Shaping a nanobody against a phosphatidylserine decarboxylase

The target, phosphatidylserine decarboxylase from Pseudobutyrivibrio (possibly one domain of it): MSTLDFLYETKLGRIILRPLISKPISDFSGFLLDSKISKALIRPFAKNNNINLDDYILDDIGSFNDFFCRRIKPELRPVDLEENHLITPCDGLLKVILIKNGEVFPVKQSIFTIGDLLKDKELADSFEGGYCLVYRLCVNHYHRYSYFETGKKSQDVVIPGVYHTVRPIALEAGPVFVQNAREYTVIDTENFGKCVQMEVGAMLVGRIVNEEPMAKEVIRGSEKGHFEYGGSTIIVLVPPGRAVIDEQLLEASAKGEETPVVLGQQIGTTIS

The starting nanobody: EVQLVESGGGLVQAGGSLRLSCVASGIIGKRRRVAWYRQPPGNERDWVATIKKRGTKYADSVKGRFTVSRDNAKNTLYLQMNSLEPEDTATYYCWDTRYRIWGQGTLVTVSS

A model of the two together, with the target as the first chain:
């Protein structure tokens, strides 16, 4: 039984889990990973996770957190600029979920509502019959993310919460996306309607760092922000009738499978 | 607990100068990107200037008149405002991107 299996699958483990997912423990972990001494973790982490350091711009790395938030060489993440293409905002593992009756099943044993996710019923209702695109970022992935589409973004909505891991084991145990600290913006897009792009923090640090807190015009593929150390999730909500998702992604998601994607990659098109 | 406190606002005649300060307390880790915003009466909060690890950026409306600087030893962000115009009248806020926190604001009124 792994440490995560014990914490999420047993009653004793769930009791121990409560303080581990708390903001004070998350903040303390972040303090440690900001330290100069934490640089010693970089090479073992990169080796263990098969991270090719040559892909990244590594000047001015003063801590493990700096390394985690590293910038990839821009030629390695070309952004699809075709106007009618739906693109991904981040590297990660994608699952595409149809929103039905305001509900989403990220795994067979768990459910959450879009209303609980957004804390805004009217906005949530607008996504009925649309898609919930769930991008899980693992610790080895690139953790800087971009706007998925051009439009006018709203002021960020910050929803406080805890810091559960977003690995499948935690999703099976409970509705972690509606429990975890998260923030979102509404992007009024020409091609896909009014969409939501949400960042969800996770264990351990889970800090979401968004560059633009206020309403602003934003451009597809421009950097929005980054996560600090930990697992992370991005959720994009697309209203009904605005997008066609690549069938292979839908088929994989229907089988409960996640699909690897990279920032800027096409995953669908407008309905034309 | 992380807090940002702005100071230095007040009433000034057009053409005048003010220096705003934003003092941060309760920050345990490193700061990264910090910024000034302003909210004119009856309007939304607008971006003014950002200071980051490598350089500064300014809104077009303030370029050449405003200068942002930082004293890391004092955890203080400064905004030097010169050649003030009545359109600069607003409540000025500092913002820390990493800690996602605003100050309470300091009012600047520029009279003609």
């Amino acid at each position: 039984m792994s440490t995560l299996d014990f914490l999420y699958e047993t009653k004793l483990g769930r009791i121990i889990l409560r303080p581990l997912i708390s903001k004070p423990i998350s903040d303390f972990s972040g303090f440690l990973l900001d330290s100069k001494i934490s640089k010693a973790l970089i090479r073992p982490f990169a080796k263990n996770n098969n991270i090719n350091l040559d892909d990244y711009i590594l000047d001015d790395i003063g801590s493990f957190n700096d390394f985690f938030c590293r910038r990839i060489k821009p030629e390695l993440r070309p952004v699809d600029l075709e106007e009618n293409h739906l693109i991904t905002p981040c590297d990660g593992l994608l699952k595409v979920i149809l929103i039905k009756n305001g509900e989403v099943f990220p795994v067979k044993q768990s459910i959450f509502t879009i209303g609980d996710l957004l804390k805004d019923k009217e906005l949530a209702d607008s996504f009925e019959g649309g898609y919930c695109l769930v991008y899980r970022l693992c610790v080895n992935h690139y953790h800087r993310y971009s706007y998925f589409e051009t439009g006018k973004k709203s002021q960020d909505v910050v929803i406080p919460g805890v810091y559960h891991t977003v690995r499948p084991i935690a999703l099976e145990a409970g509705p972690v996306f509606v429990q975890n600290a998260r923030e979102y913006t509404v992007i009024d897009t020409e091609n896909f309607g009014k969409c939501v792009q949400m960042e969800v923090g996770a264990m351990l640090v889970g800090r979401i760092v968004n560059e633009e807190p206020m309403a602003k015009e934003v451009i597809r593929g421009s950097e929005k922000g980054h996560f600090e150390y930990g697992g992370s999730t991005i959720i994009v909500l697309v209203p009904p009738g605005r997008a066609v998702i690549d069938e292979q992604l839908l088929e994989a998601s229907a089988k409960g499978e996640e699909t690897p994607v990279v920032l800027g990659q096409q995953i669908g098109t407008t309905i034309s | 607990e992380v807090q940002l406190v702005e100071s230095g606002g007040g009433l000034v005649q057009a053409g005048g100068s003010l220096r705003l300060s934003c003092v941060a307390s309760g920050i345990i880790g490193k700061r990264r990107r910090v910024a000034w915003y302003r909210q004119p009466p009856g309007n939304e909060r607008d971006w003014v200037a950002t200071i980051k690890k490598r350089g500064t950026k300014y809104a077009d409306s303030v370029k050449g008149r405003f200068t942002v600087s930082r004293d890391n030893a004092k955890n203080t962000l400064y905004l030097q405002m010169n050649s003030l115009e009545p359109e600069d009248t607003a409540t000025y806020y500092c913002w820390d991107t990493r800690y996602r926190i605003w100050g309470q604001g300091t009012l600047v009124t520029v009279s003609s």

The target site combines acidic residues (Asp34, Asp59, Asp60, Asp66, Glu183, Glu211, Glu228) with nonpolar ones (Phe28, Phe31, Val158, Val209, Pro213, Met214). Numbering is sequential along each chain. All structures and outcomes here are computed, not measured. Each step mutates the baseline, the best nanobody so far, and is compared with it.

Problem. What does I28L/Y99Q/R100Y do to the starting design?

Solution. Predicted affinity is much lower. Originally, binder Ile28 rests on target Phe31, Tyr99 grazes target Arg207, and Arg100 forms a salt bridge with target Glu183. The variant has no reliable pose, so contacts cannot explain the drop.

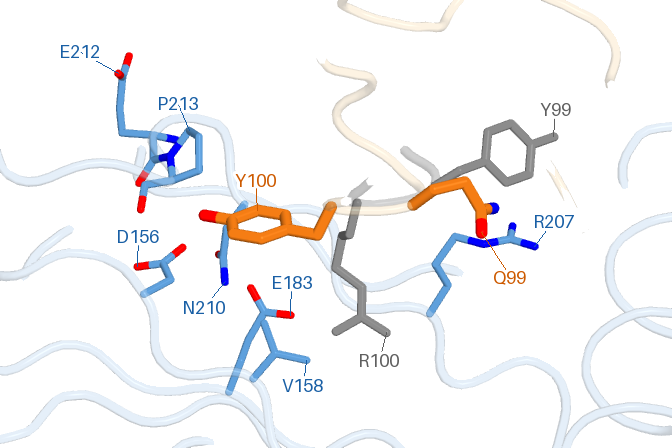
R100Y/Y99Q overlaid on the baseline pose near target Glu183 and Arg207, with old side chains gray, new ones orange and target residues blue. Only one of the repeated predictions is pictured each time, with dashes for its possible hydrogen bonds; some don't hold up in repeat predictions, and the text doesn't count them.

Problem. How does G29Y/K30N/R33H/R100K fare?

Solution. Predicted binding is about unchanged, so the baseline stays. Binder positions 30 and 33 lose salt bridges to target Asp66 and Glu211, and Tyr29 finds no steady partner. Perhaps compensating, binder Lys52 picks up Glu211, while Lys100 keeps the Glu183 bridge and hydrogen-bonds to the target's Ile208 backbone.

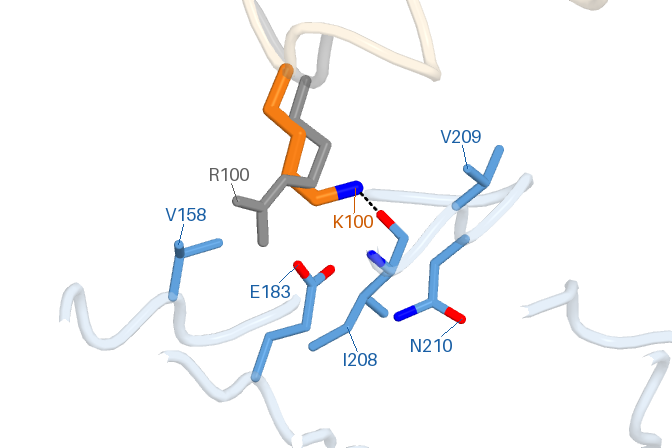
R100K beside target Glu183 and Ile208.

Problem. What follows from R33F/K53S/T97N/Y99H?

Solution. The set is predicted to weaken binding. Binder Asn97 adds a hydrogen bond to the target's Asn210 backbone, and Lys52 replaces position 33 in the Glu211 bridge. However, Ser53 lets go of target Asp60, and binder Arg54 loses Asp59, which may outweigh those gains.

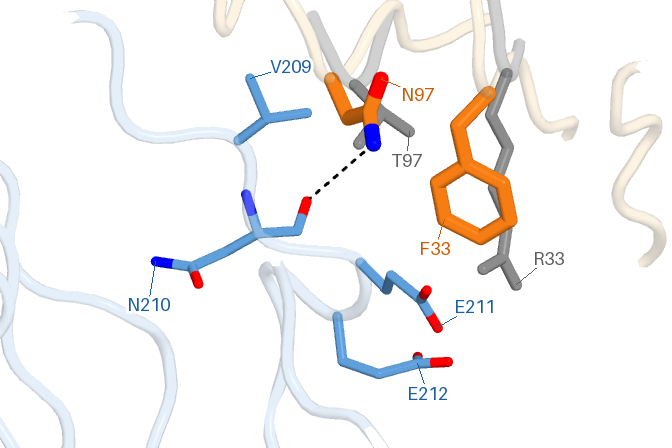
T97N/R33F beside target Val209, Asn210 and Glu211.

Problem. Where does R54K/T97M/R100A leave the design?

Solution. It comes out ahead in the prediction and becomes the baseline. In CDR3, Met97 lies against target Glu211 where threonine met Val209, and Ala100 trades the Glu183 bridge for packing on target Val158. Binder Lys54 touches Asp60 without arginine's salt bridges, and Lys52 takes over the Glu211 bridge from Arg33. Nonpolar packing may suit these target strands, but no mutation is isolated.

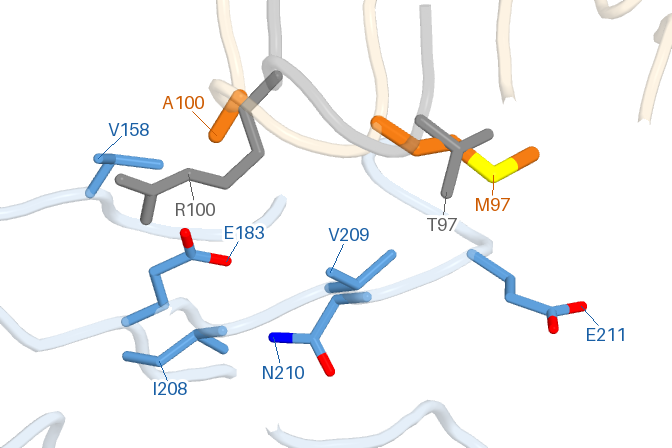
T97M/R100A beside target Val158, Glu183, Val209 and Glu211.

Problem. What is the effect of R33Y/K52Q/K53Y/Y99N?

Solution. Predicted affinity holds roughly level, and the baseline stands. Binder Tyr33 removes a like-charge encounter with target Arg144 and adds packing on Val209. Binder Gln52 gives up the Glu211 bridge, while Tyr53 exchanges a bridge to target Asp66 for a hydrogen bond and packing. These changes may cancel.

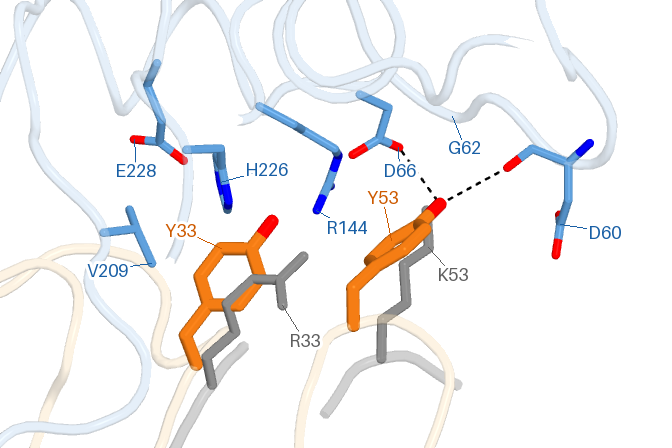
R33Y/K53Y among target Asp60, Asp66, Arg144, Val209 and His226.

Problem. How does K30H/R31L/R32I/K54R compare?

Solution. This variant is predicted to bind more tightly and is carried forward. Restored Arg54 in CDR2 forms a salt bridge with target Asp60, plausibly because its broad guanidinium group pairs well with a carboxylate. Binder Ile32 surrenders the Asp66 bridge, and positions 30 and 31 have no steady contact before or after. Credit belongs to the whole set.

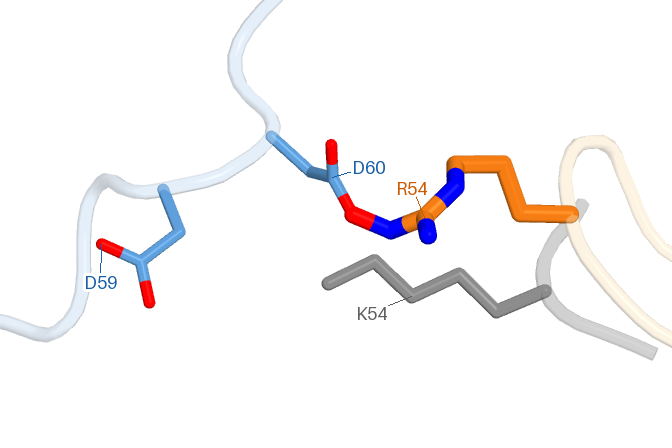
K54R beside target Asp59 and Asp60.

Problem. What happens with G29R/R54L?

Solution. The result is a poorer predicted binder. Uncharged Leu54 only brushes target Asp60, and the missing salt bridge is a likely cost. Binder Arg29 makes no steady contact where glycine grazed target Phe31, and neighbouring Ile28 slips off target Phe28.

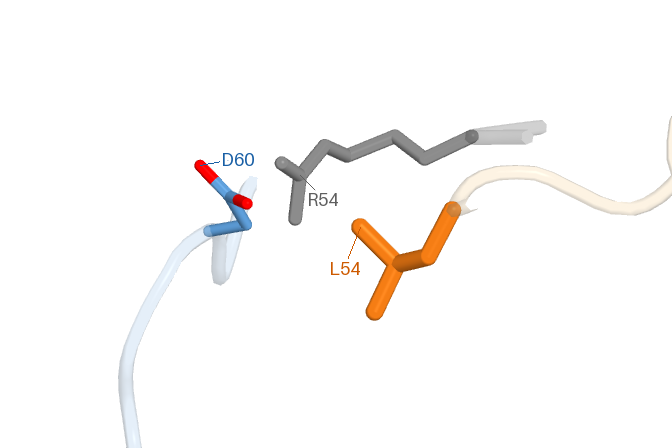
R54L beside target Asp60.

Problem. What does I28F/R33G bring?

Solution. The pair is predicted to strengthen binding and joins the baseline. In CDR1, the new phenylalanine keeps isoleucine's contacts with target Asp27, Phe28 and Phe31, and its ring may fit that aromatic helix face better. Binder Gly33 loses packing on target His226 but removes the positive charge near Arg144. Either mutation could be responsible.

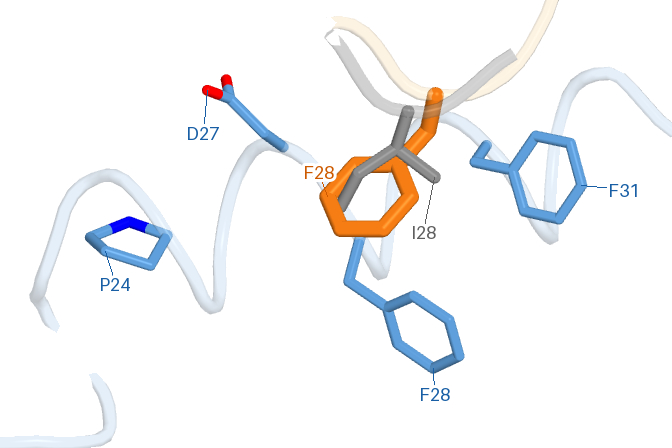
I28F beside target Asp27, Phe28 and Phe31.

Problem. How does the design respond to R54N/W95I?

Solution. It falls far behind in the prediction. The mutations remove the binder charge that paired with target Asp60 and the large ring that covered target Glu211 and Pro213. Both could matter, but the variant's placement is too uncertain to tell.

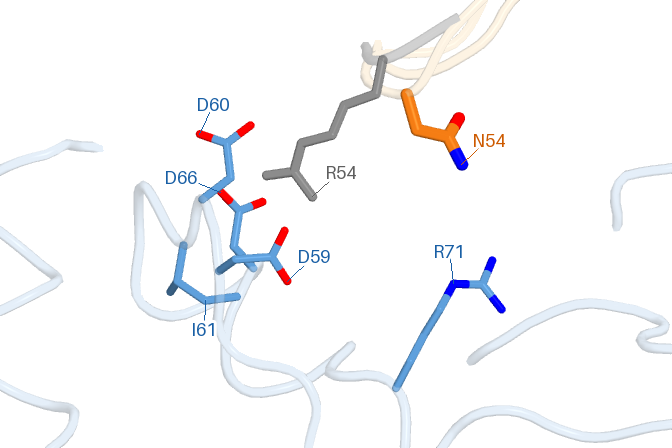
R54N overlaid on the baseline pose near target Asp59 and Asp60.

Problem. What comes of R54G/Y99P?

Solution. Predicted binding is far weaker. Binder Gly54 has no side chain to hold target Asp60. Pro99 loses tyrosine's light contacts with target Lys23, Asp27 and Arg207, and adjacent Ala100 leaves Val158, perhaps because proline reshapes CDR3.

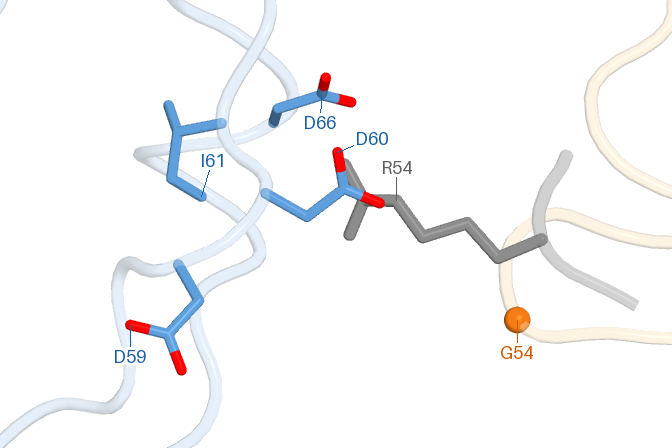
R54G beside target Asp59 and Asp60.

Problem. What about F28H/K53R/W95F/M97F?

Solution. Predicted affinity drops sharply. In the baseline, these binder positions meet the target's aromatic patch, Asp66, Pro213 and Val209, respectively. Some substitutions look conservative, but no dependable pose emerges to show which ones matter.

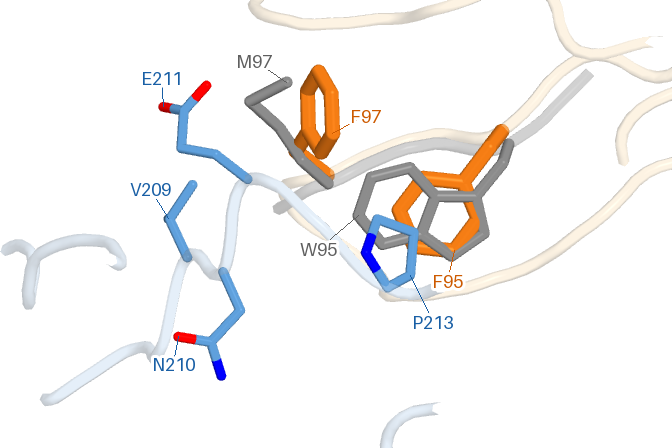
M97F/W95F beside target Val209, Glu211 and Pro213.

Problem. Where does H30G/M97V/Y99N/A100K land?

Solution. It is predicted to bind much more weakly, even though binder Lys100 gains a salt bridge to target Glu183 and a hydrogen bond to the Ile208 backbone. Shorter Val97 misses target Val209, Asn99 makes no steady contact, and binder Arg54 loses its Asp60 bridge. An added salt bridge does not guarantee a better overall prediction.

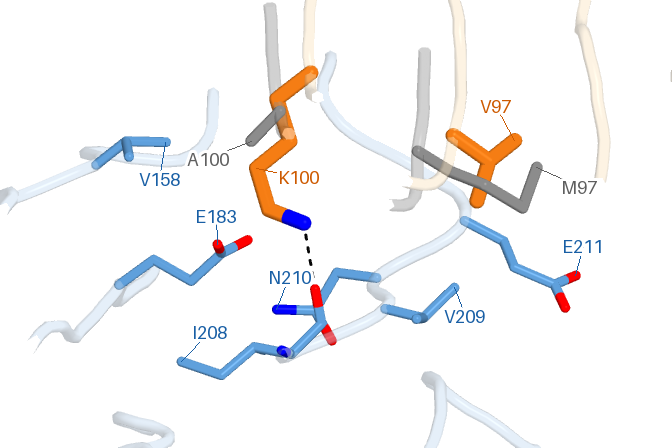
A100K/M97V beside target Val158, Glu183, Ile208 and Val209.

Problem. How does K52R/R98K turn out?

Solution. The variant comes out behind in the prediction. Binder position 52 still bridges to target Glu211, and position 98 to Asp34 and Glu228, so local contacts do not explain it. Unmutated Arg54 loses target Asp60, suggesting that even charge-preserving swaps can shift the fit.

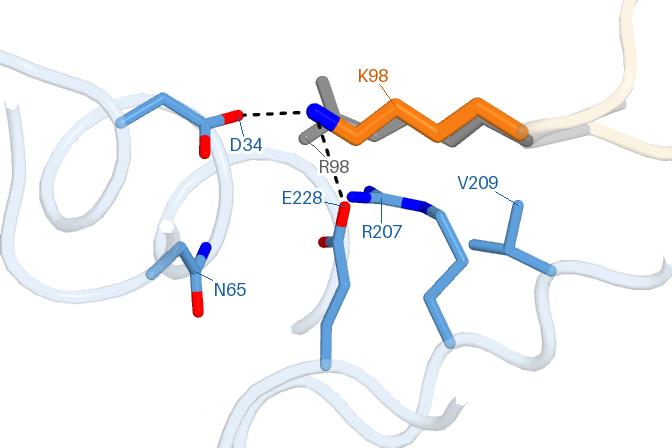
R98K among target Asp34, Arg207 and Glu228.

Problem. What does I32V/R98Y change?

Solution. It makes a far poorer predicted binder. Binder Tyr98 hydrogen-bonds to target Arg207 and packs against Glu228 and Tyr229, but cannot replace arginine's salt bridges to Asp34 and Glu228. Smaller Val32 only skims target Val209, where isoleucine packed. Both losses may contribute.

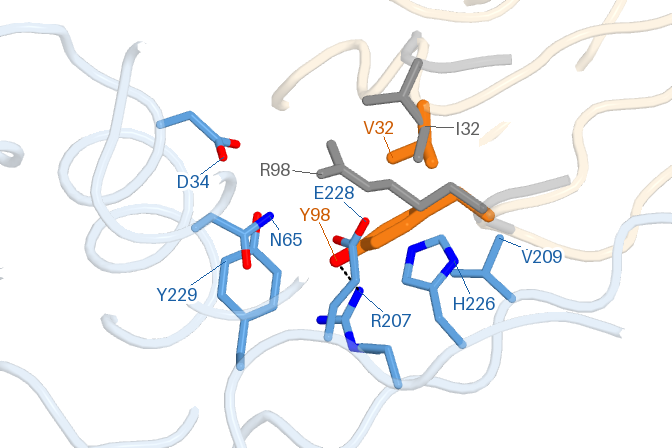
R98Y/I32V among target Asp34, Arg207, Val209, Glu228 and Tyr229.

Problem. What results from R98G/Y99S?

Solution. Predicted affinity is lower. Binder Gly98 forfeits both salt bridges, and Ser99 loses tyrosine's glancing contacts. Removing the positive charge near target Arg207 apparently does not make up for these losses.

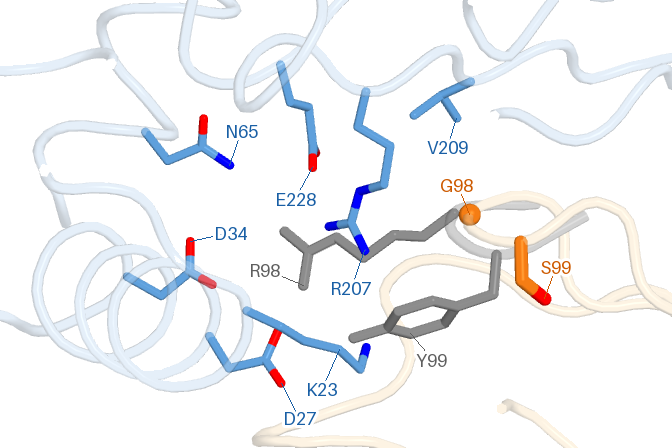
R98G/Y99S near target Asp27, Asp34, Arg207 and Glu228.

Problem. How does F28Y/G29H/Y99M perform?

Solution. These mutations are predicted to weaken binding. Binder Tyr28 keeps target Phe28 and Phe31 but loses Asp27, His29 has no steady contact, and Met99 grazes the same residues as tyrosine. Framework Arg45 also leaves target Met214. The cause cannot be assigned to one mutation.

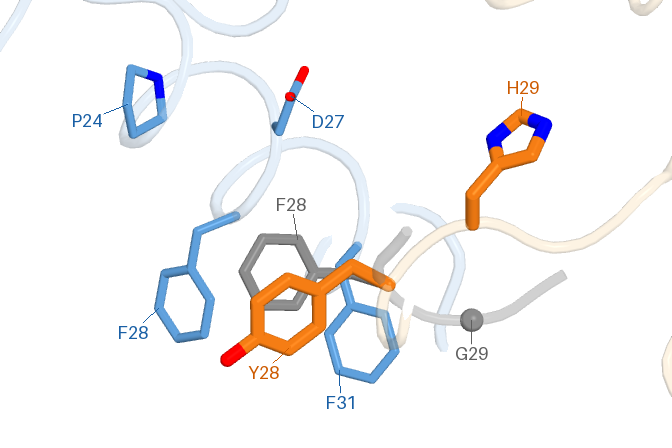
F28Y/G29H beside target Asp27, Phe28 and Phe31.

The best design is the I28F/R33G baseline, which carries I28F/K30H/R31L/R32I/R33G/T97M/R100A relative to the start. It has a confidently modelled interface and is predicted to bind far more tightly than the starting nanobody.

Its sequence: EVQLVESGGGLVQAGGSLRLSCVASGIFGHLIGVAWYRQPPGNERDWVATIKKRGTKYADSVKGRFTVSRDNAKNTLYLQMNSLEPEDTATYYCWDMRYAIWGQGTLVTVSS

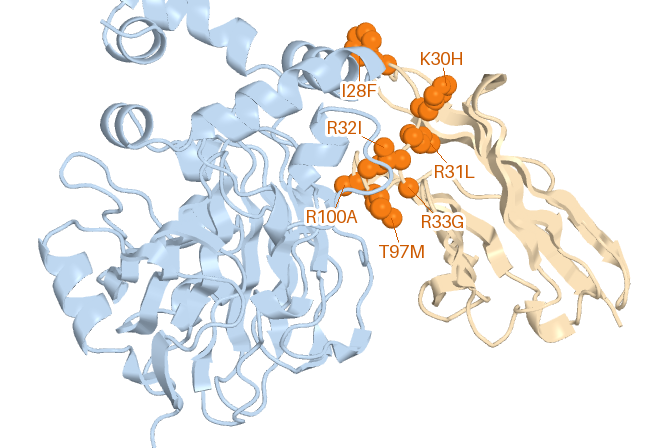
The final complex, with the target pale blue, the binder pale orange and side chains that differ from the start as orange spheres.

The predictions favor positive charges placed at particular target acids: binder Arg54 at Asp60 and Arg98 between Asp34 and Glu228, supported by Lys52 at Glu211 and Lys53 at Asp66. They also favor nonpolar packing, with binder Phe28 on target Phe28 and Phe31, Ile32 and Met97 on Val209, and small Ala100 on Val158. Binder Trp95, Tyr37, Arg45 and Trp102 cover the target's Pro213 and Met214.

The predictions argue against uncharged residues at binder positions 54 and 98, replacing Trp95, or shortening the side chains on target Val209. Positive charge is not needed everywhere, since the best design does without it at positions 30 to 33 and 100. Because every step combines mutations, these preferences remain inferences.